Mutating a nanobody against HypA

The target was HypA, a hydrogenase maturation nickel metallochaperone from Butyricicoccus.

Target sequence: MHEGAVCREILLIAERAAQQHGIRDITGITLAVGAQSCVNPAQLQFFFEIAKQGTQASHAVLTIEQDDTITGARQEFVRGIEGD

Starting nanobody, numbered sequentially along the chain: QVQLVESGGGLVQAGGSLRLACIASGRTVSFETMAWFRQAPGKEREFVAAINMSDGTTYYGESVKGRFTISRDNAKNTVYLQMNRLKPEDTAVYFCAALLRGPGNTISASSVVFWGQGTQVTVSS

Structure prediction before any mutation:
């Protein structure tokens, strides 16, 4: 269930960022993950494909970047969005 | 829904200290950059300080360097602004802001994704 919760939070952040910047169609989302992250990338991609349907991100590609410079307890960050 | 909630504002005499806190909702995935801006009456919003929540790197506006310290509690998705040696010119509404990591090192109001409602800081002489 961790990946499902991560997907919902990714989409919530992406939609708010899109609203603030006048983006109507989110085409890309980048998530940064640290070495201590329990996120399974394949599972996250699977849940994202389901969760994105019916949202402003329905056409978005999720990019998961490994970043070993991430420190502390939080190990997953939305790094950016792209869109029109 | 994502919300930024500021606290810690108030009235303080010149030379005093205040500590602001901002709690971001969204407990599993974090914003990479959190920042403070301020707006004095009749002025534009001014960058105060920022911190990269992923690695702890800090940035300061020129007018507050050496007096203000930004810090994080990554586990609580919270950022703090310790304001020391306050001056009357520090009087403003202080806004918490969240940013995604954009191209380059630009930290401006136009890069902000989420704003808090603001907390008033008043420094009396």
């Amino acid at each position: 269930m961790h990946e499902g919760a991560v997907c919902r939070e990714i989409l919530l952040i992406a939609e708010r960022a899109a609203q603030q910047h006048g983006i109507r169609d989110i085409t890309g989302i980048t998530l940064a993950v640290g070495a201590q992250s329990c996120v399974n990338p394949a599972q996250l991609q699977f849940f994202f494909e389901i969760a994105k349907q019916g949202t402003q991100a329905s056409h978005a590609v999720l990019t998961i970047e490994q970043d070993d410079t991430i420190t502390g307890a939080r190990q997953e960050f939305v790094r950016g969005i792209e869109g029109d | 829904q994502v919300q930024l909630v500021e606290s810690g504002g108030g009235l303080v005499q010149a030379g005093g200290s205040l500590r602001l806190a901002c709690i971001a909702s969204g407990r599993t995935v974090s914003f990479e950059t959190m920042a403070w801006f301020r707006q004095a009456p009749g002025k534009e919003r001014e960058f105060v300080a920022a911190i990269n929540m992923s690695d702890g790197t800090t940035y300061y506006g020129e007018s507050v360097k050496g007096r203000f310290t930004i810090s994080r509690d990554n586990a609580k998705n919270t950022v703090y602004l310790q304001m020391n040696r306050l001056k009357p010119e520090d009087t403003a509404v202080y806004f918490c802001a969240a940013l995604l990591r954009g191209p380059g090192n630009t930290i401006s109001a136009s890069s902000v994704v989420f704003w808090g409602q603001g907390t008033q800081v008043t420094v009396s002489s």

All structures and binding effects here were predicted by computer, and none was measured in an experiment.

We began with Leu100 to Gly, in the nanobody's CDR3, and the predicted interaction gained strength over the starting design. Leucine had rested against the target's Val78 and Gly80, whereas glycine made a backbone hydrogen bond with Ile81. Losing the side chain may have let the main chains approach each other. This variant became the current lead.

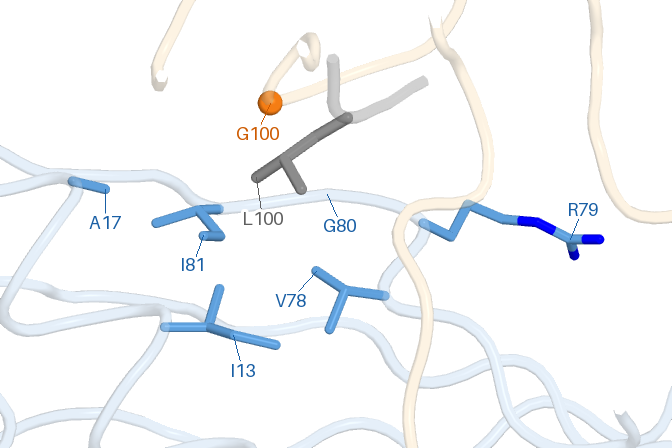
Leu100 to Gly near the target's Val78, Gly80 and Ile81, with the old side chain gray, the new one orange and target residues blue. Only one of the repeated predictions is pictured each time, with dashes for its possible hydrogen bonds; the description keeps to bonds found in a majority of the models.

Round two tried Ser110 to Gly, also in CDR3, and the modelled grip tightened. Both residues only grazed the target's His21, so the contacts offered no explanation. The glycine was carried forward.

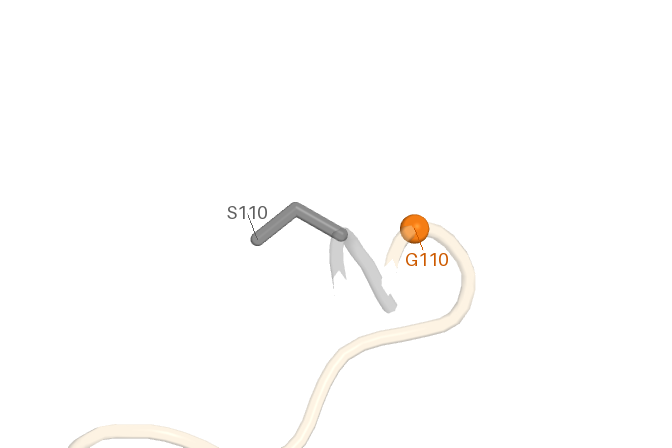
Ser110 to Gly, with no target residue close enough to draw.

Round three combined Arg27 to Phe, Ser54 to Arg and Val113 to Ile, giving a seemingly stronger binder in the model. In CDR1, Phe27 traded a backbone hydrogen bond to the target's Arg74 for packing against Ile13 on its helix. In CDR2, Arg54 kept serine's contacts with the target's Ile70 and Phe77, adding hydrogen bonds to Thr69 and a salt bridge to Asp67. Ile113 left the target's Ala17 for Val78, Arg79 and Ile81, and its backbone bonded to His21. This round could not divide the credit, and all three were kept.

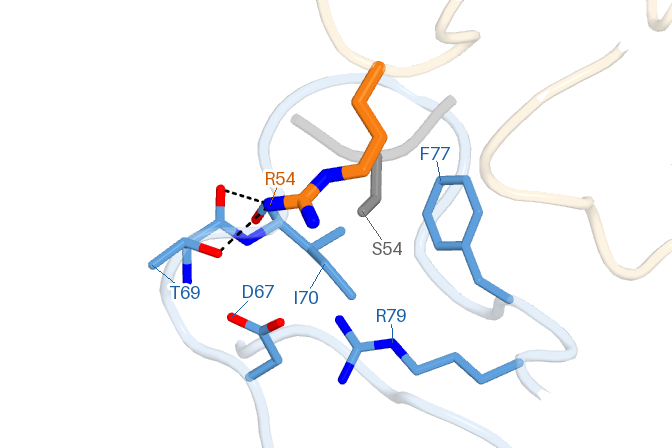
Ser54 to Arg among the target's Asp67, Thr69, Ile70, Phe77 and Arg79.

Round four made Val29 to Asn, Arg101 to Lys and Phe114 to His, for which the prediction was much weaker binding than the current lead. No reliable pose emerged. Val29 had lain against the target's Glu9, Glu76 and Val78, Arg101 against Arg79, and Phe114 against Arg16. Making two greasy side chains polar may have been costly, but the mutations were not separated.

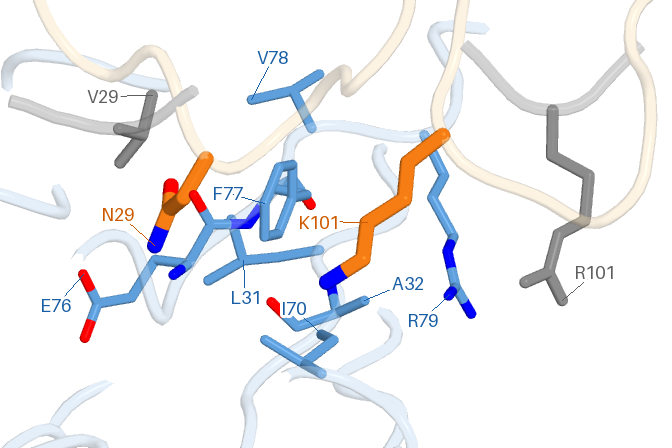
Val29 to Asn and Arg101 to Lys, laid onto the earlier pose near the target's Glu76, Phe77, Val78 and Arg79.

In round five, Gly100 to Ile, the computed interaction lost strength. Glycine had by now only brushed the target's Val78 and Arg79, while isoleucine touched Ile13, Ala17, Val78 and Gly80. But the binder's Phe27 lost Ile13, suggesting that filling this space disturbed packing elsewhere. Glycine stayed.

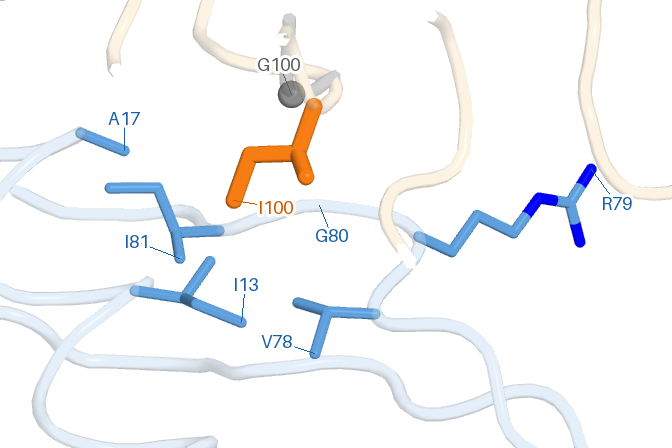
Gly100 to Ile near the target's Ile13, Ala17, Val78 and Gly80, with the old binder laid onto the new pose.

Round six joined Thr28 to Ile, Gly100 to Leu and Arg101 to Phe, and the predicted grip loosened. Ile28 packed against the target's Ala5 and Glu9 but lacked threonine's hydroxyl for bonding to Glu9. Leu100 returned to the target's Val78 and Gly80, and Phe101 gave up arginine's packing and backbone bond with Arg79. Any of these could have contributed, and none was kept.

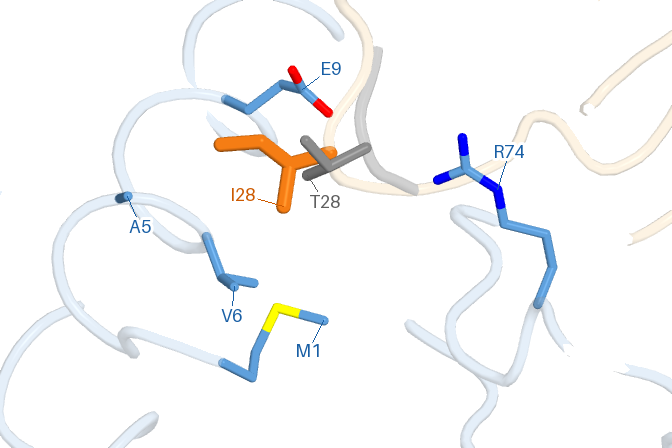
Thr28 to Ile beside the target's Ala5, Val6, Glu9 and Arg74.

Round seven brought Met53 to Gln, Asp55 to Ser and Gly110 to Ser, and in the modelled complex this looked a far stronger binder. None of these positions touched the target steadily, before or after. Elsewhere, the binder's Phe114 gained the target's Ile13, and its Glu32 no longer sat near the like-charged Asp67. The effect may have been indirect, and its source remained unclear. This became the current lead, with serine back at 110.

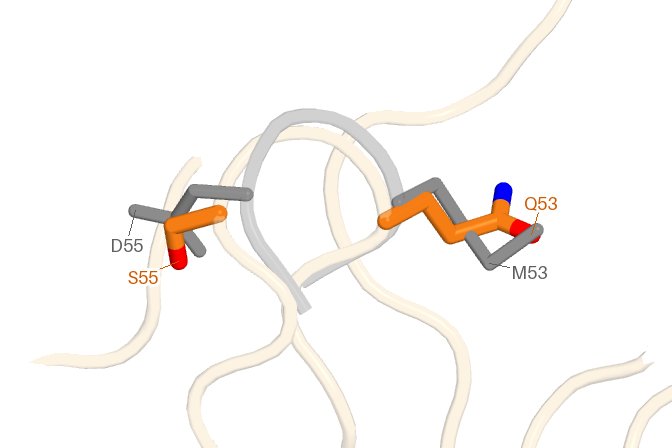
Met53 to Gln and Asp55 to Ser, with no target residue within drawing range.

Round eight, with Gly26 to Arg, Phe31 to Gln and Phe114 to Met, was expected to bind far more weakly. It yielded no trustworthy pose. Gly26 had merely skimmed the target's Glu9, but Phe31 had covered Ile13 and Val78, and Phe114 Ile13 and Arg16. Removing both rings from around Ile13 was a plausible, unproven cause, and we kept the current lead.

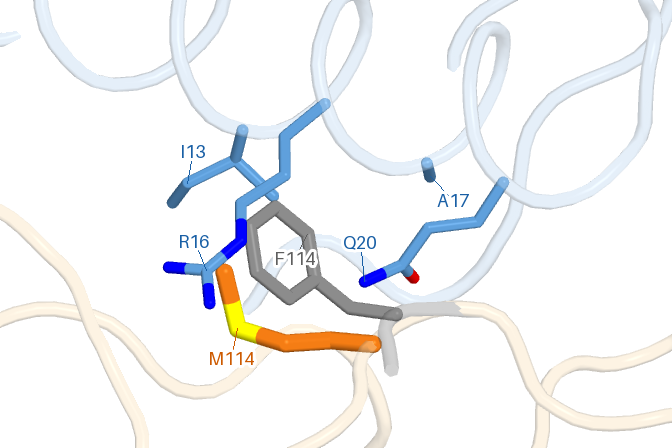
Phe114 to Met beside the target's Ile13, Arg16, Ala17 and Gln20.

Round nine tried Gly26 to Ala, Gly100 to Ala and Val112 to Ile, and the predicted interaction lost a great deal of strength. Position 26 still hardly met the target's Glu9, Ala100 reached Ile81, and Ile112 lost valine's backbone bond to His21. Small additions can restrict a loop, though which mattered here was unresolved. All were dropped.

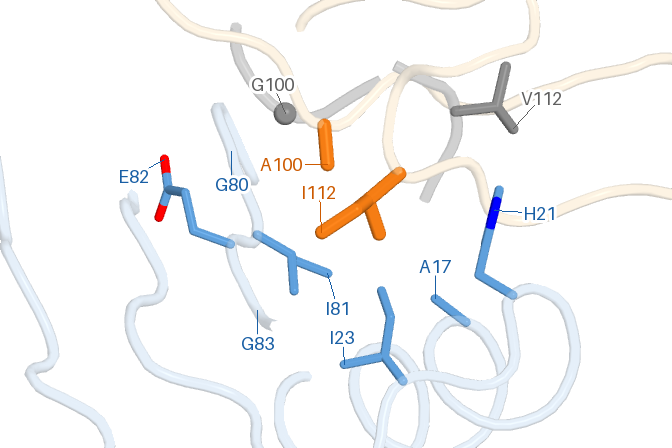
Val112 to Ile and Gly100 to Ala near the target's Ala17, His21 and Ile81, with the old binder laid onto the new pose.

Round ten changed Arg54 to Tyr alone, and the computed grip loosened sharply. Tyrosine preserved the packing on the target's Ile70 and Phe77 but not the hydrogen bond to Thr69. The binder's Glu32 also came near the target's Asp67 again. Packing alone was apparently not enough, so arginine stayed.

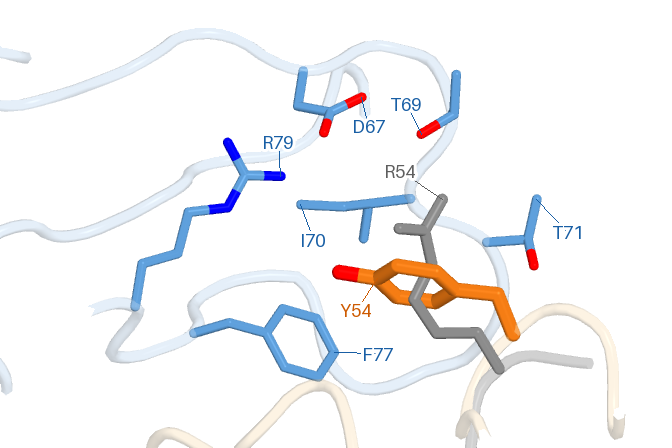
Arg54 to Tyr near the target's Asp67, Thr69, Ile70 and Phe77.

Round eleven combined Arg54 to Pro, Gly100 to Phe and Arg101 to Trp, a seemingly much weaker binder when modelled with the target. Proline likewise kept the target's Ile70 and Phe77 without bonding to Thr69, and Trp101 scarcely reached Arg79. Phe100 spread across the target's Ile13, Ala17 and strand, while the binder's Ile113 lost its bond to His21. The extra packing did not rescue this combination, which was set aside.

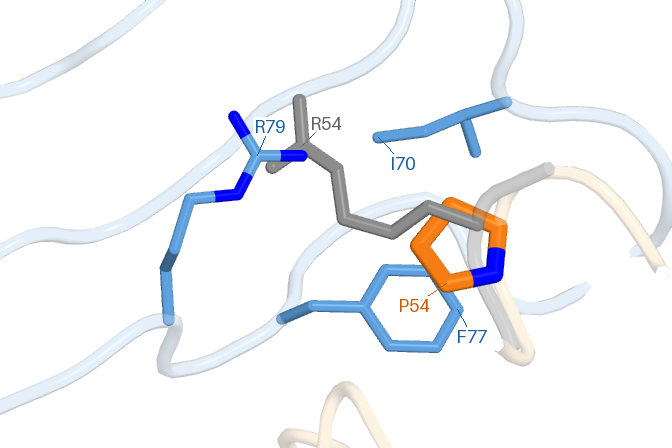
Arg54 to Pro near the target's Ile70, Phe77 and Arg79, with the old binder laid onto the new pose.

In round twelve, Phe27 to Gln, binding was predicted to fall well below that of the current lead. The ring had rested on the target's Ile13, whereas glutamine only grazed Glu9 and Arg74. A polar amide was presumably a poor cover for that hydrophobic spot, and phenylalanine remained.

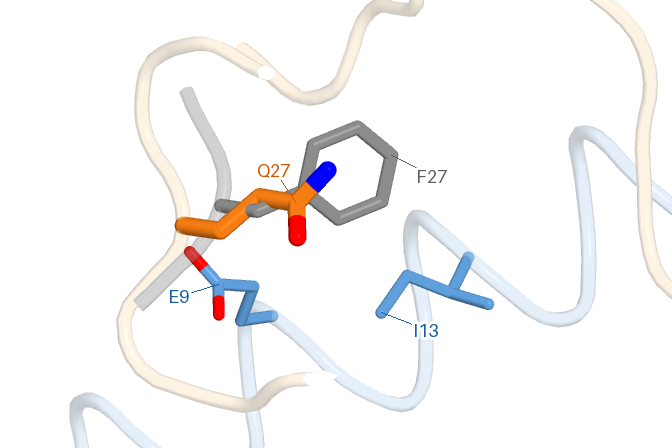
Phe27 to Gln near the target's Glu9 and Ile13.

With Arg54 to Asn in round thirteen, the modelled interaction weakened. Asparagine bonded to the backbone of the target's Thr69 and Thr71 but no longer packed on Ile70 and Phe77. Arginine stayed, probably favored because it offered both a long stem for packing and a charged, hydrogen-bonding tip.

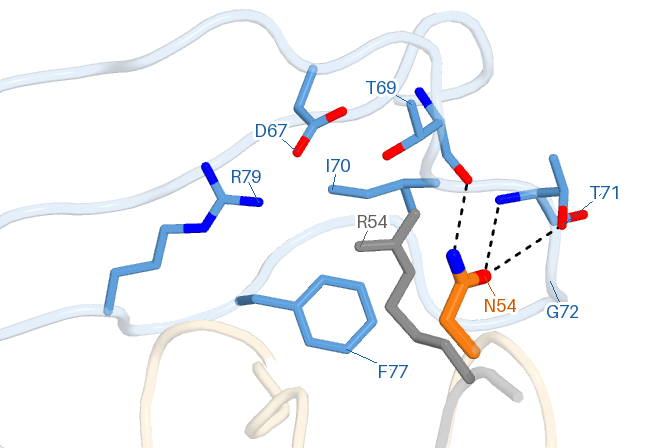
Arg54 to Asn among the target's Thr69, Ile70, Thr71 and Phe77.

Round fourteen reverted Ile113 to Val, and the predicted grip loosened greatly. Isoleucine had reached the target's Val78, Arg79 and Ile81, with a backbone bond to His21. Valine instead sat on Ala17 and bonded to Gln20. One extra carbon seemed to let this residue bridge helix and strand, so isoleucine was retained.

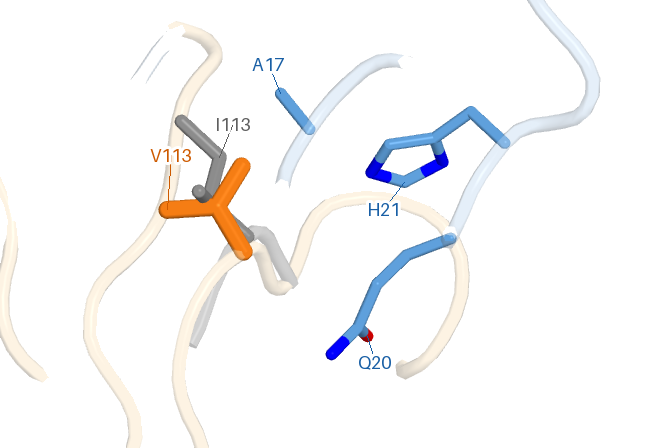
Ile113 to Val near the target's Ala17, Gln20 and His21, with the old binder laid onto the new pose.

Round fifteen made Val29 to Asn, Arg101 to Glu and Phe114 to Gln, apparently a far weaker binder in the model. Glutamate might have complemented the target's Arg79, where arginine had brought a like charge, but no dependable pose formed. As in round four, Val29, which lay against the target's Glu9 and Glu76, and Phe114, against Ile13 and Arg16, had both turned polar. That shared change was a possible cause, and the current lead stood.

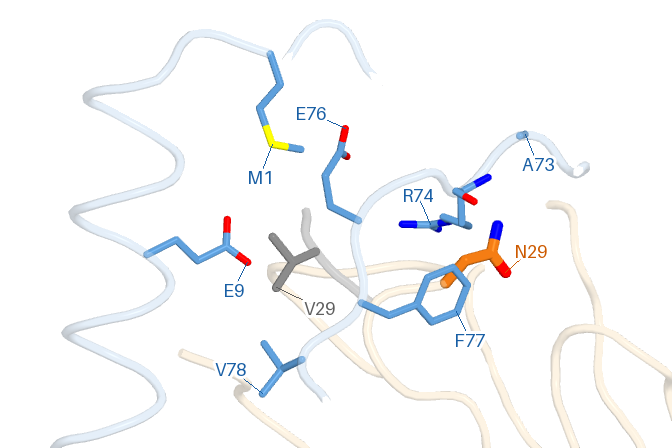
Val29 to Asn, laid onto the earlier pose near the target's Glu9, Glu76 and Val78.

Round sixteen, with Phe27 to Ile, Ile113 to Tyr and Phe114 to Trp, was expected to show much weaker binding. Ile27 left the target's Ile13 for Glu9. Tyr113 kept the target's Ile81 but lost Val78, Arg79 and His21, while Trp114 retained Ile13 and Arg16 and added a hydrogen bond. Shape seemed to matter beyond greasiness, though no single mutation could be blamed. None was adopted.

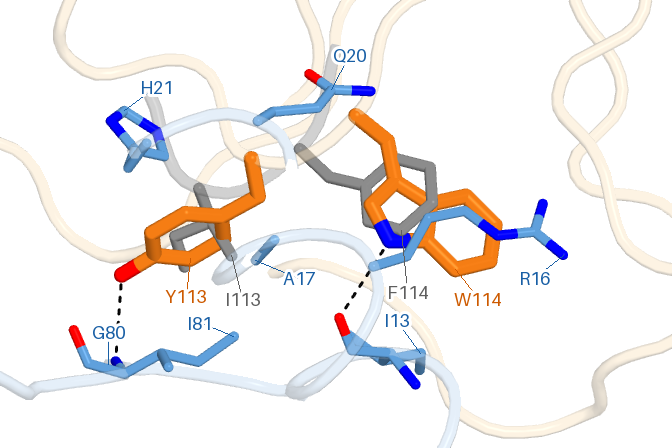
Ile113 to Tyr and Phe114 to Trp near the target's Ile13, Arg16, Ala17 and Ile81.

In round seventeen, Gly100 to Trp, the computed interaction lost much of its strength. Where glycine had hardly touched, tryptophan pressed on the target's Ala17, His21, Ile23 and Ile81. The pose shifted, and the binder's Val2 and Phe27 both lost the target's Ile13. The bulk probably pushed the nanobody out of position, and glycine stayed.

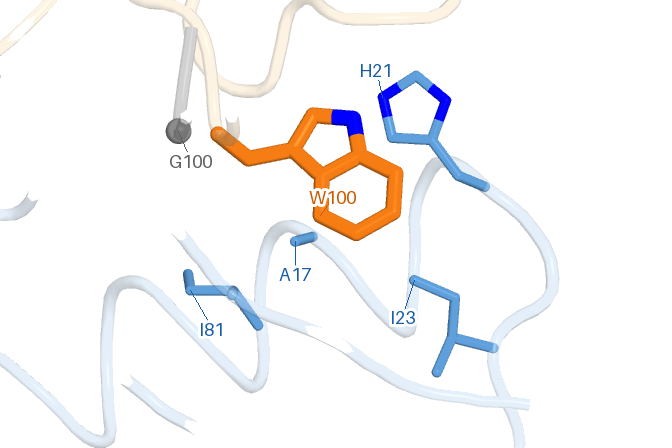
Gly100 to Trp near the target's Ala17, His21, Ile23 and Ile81, with the old binder laid onto the new pose.

The best design overall came from round seven. It carried Phe27, Gln53, Arg54, Ser55, Gly100 and Ile113, had a confidently modelled interface, and was predicted to bind far better than the start.

Its sequence: QVQLVESGGGLVQAGGSLRLACIASGFTVSFETMAWFRQAPGKEREFVAAINQRSGTTYYGESVKGRFTISRDNAKNTVYLQMNRLKPEDTAVYFCAALGRGPGNTISASSVIFWGQGTQVTVSS

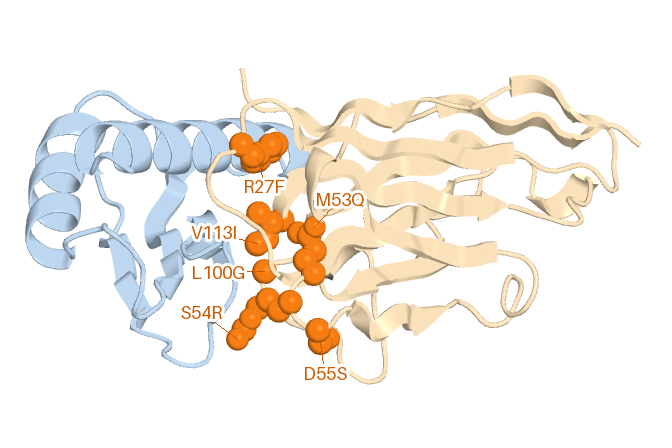
The whole final complex, with the target pale blue, the binder pale orange and side chains that differ from the start as orange spheres.

The predictions favored hydrophobic cover for the target's Ile13, supplied by the binder's Val2, Phe27, Phe31 and Phe114, with the ring at 27 tested on its own. Nearby, the binder's Thr28 and Val29 bonded to the target's Glu9, and the backbone of Ser30 paired with the strand at Glu76 and Val78. The models preferred isoleucine at binder position 113, reaching that strand, and arginine at 54, both packing and hydrogen bonding around the target's Thr69, Ile70 and Phe77. Gln53 and Ser55 were favored only as part of a group.

They disfavored every side chain tried at binder position 100, however much it touched, along with polar glutamine at 27 and, less certainly, polar replacements at 29, 31 and 114. In these predictions, the target rewarded a close fit between its helix and strand, and added bulk that disturbed that fit did not pay.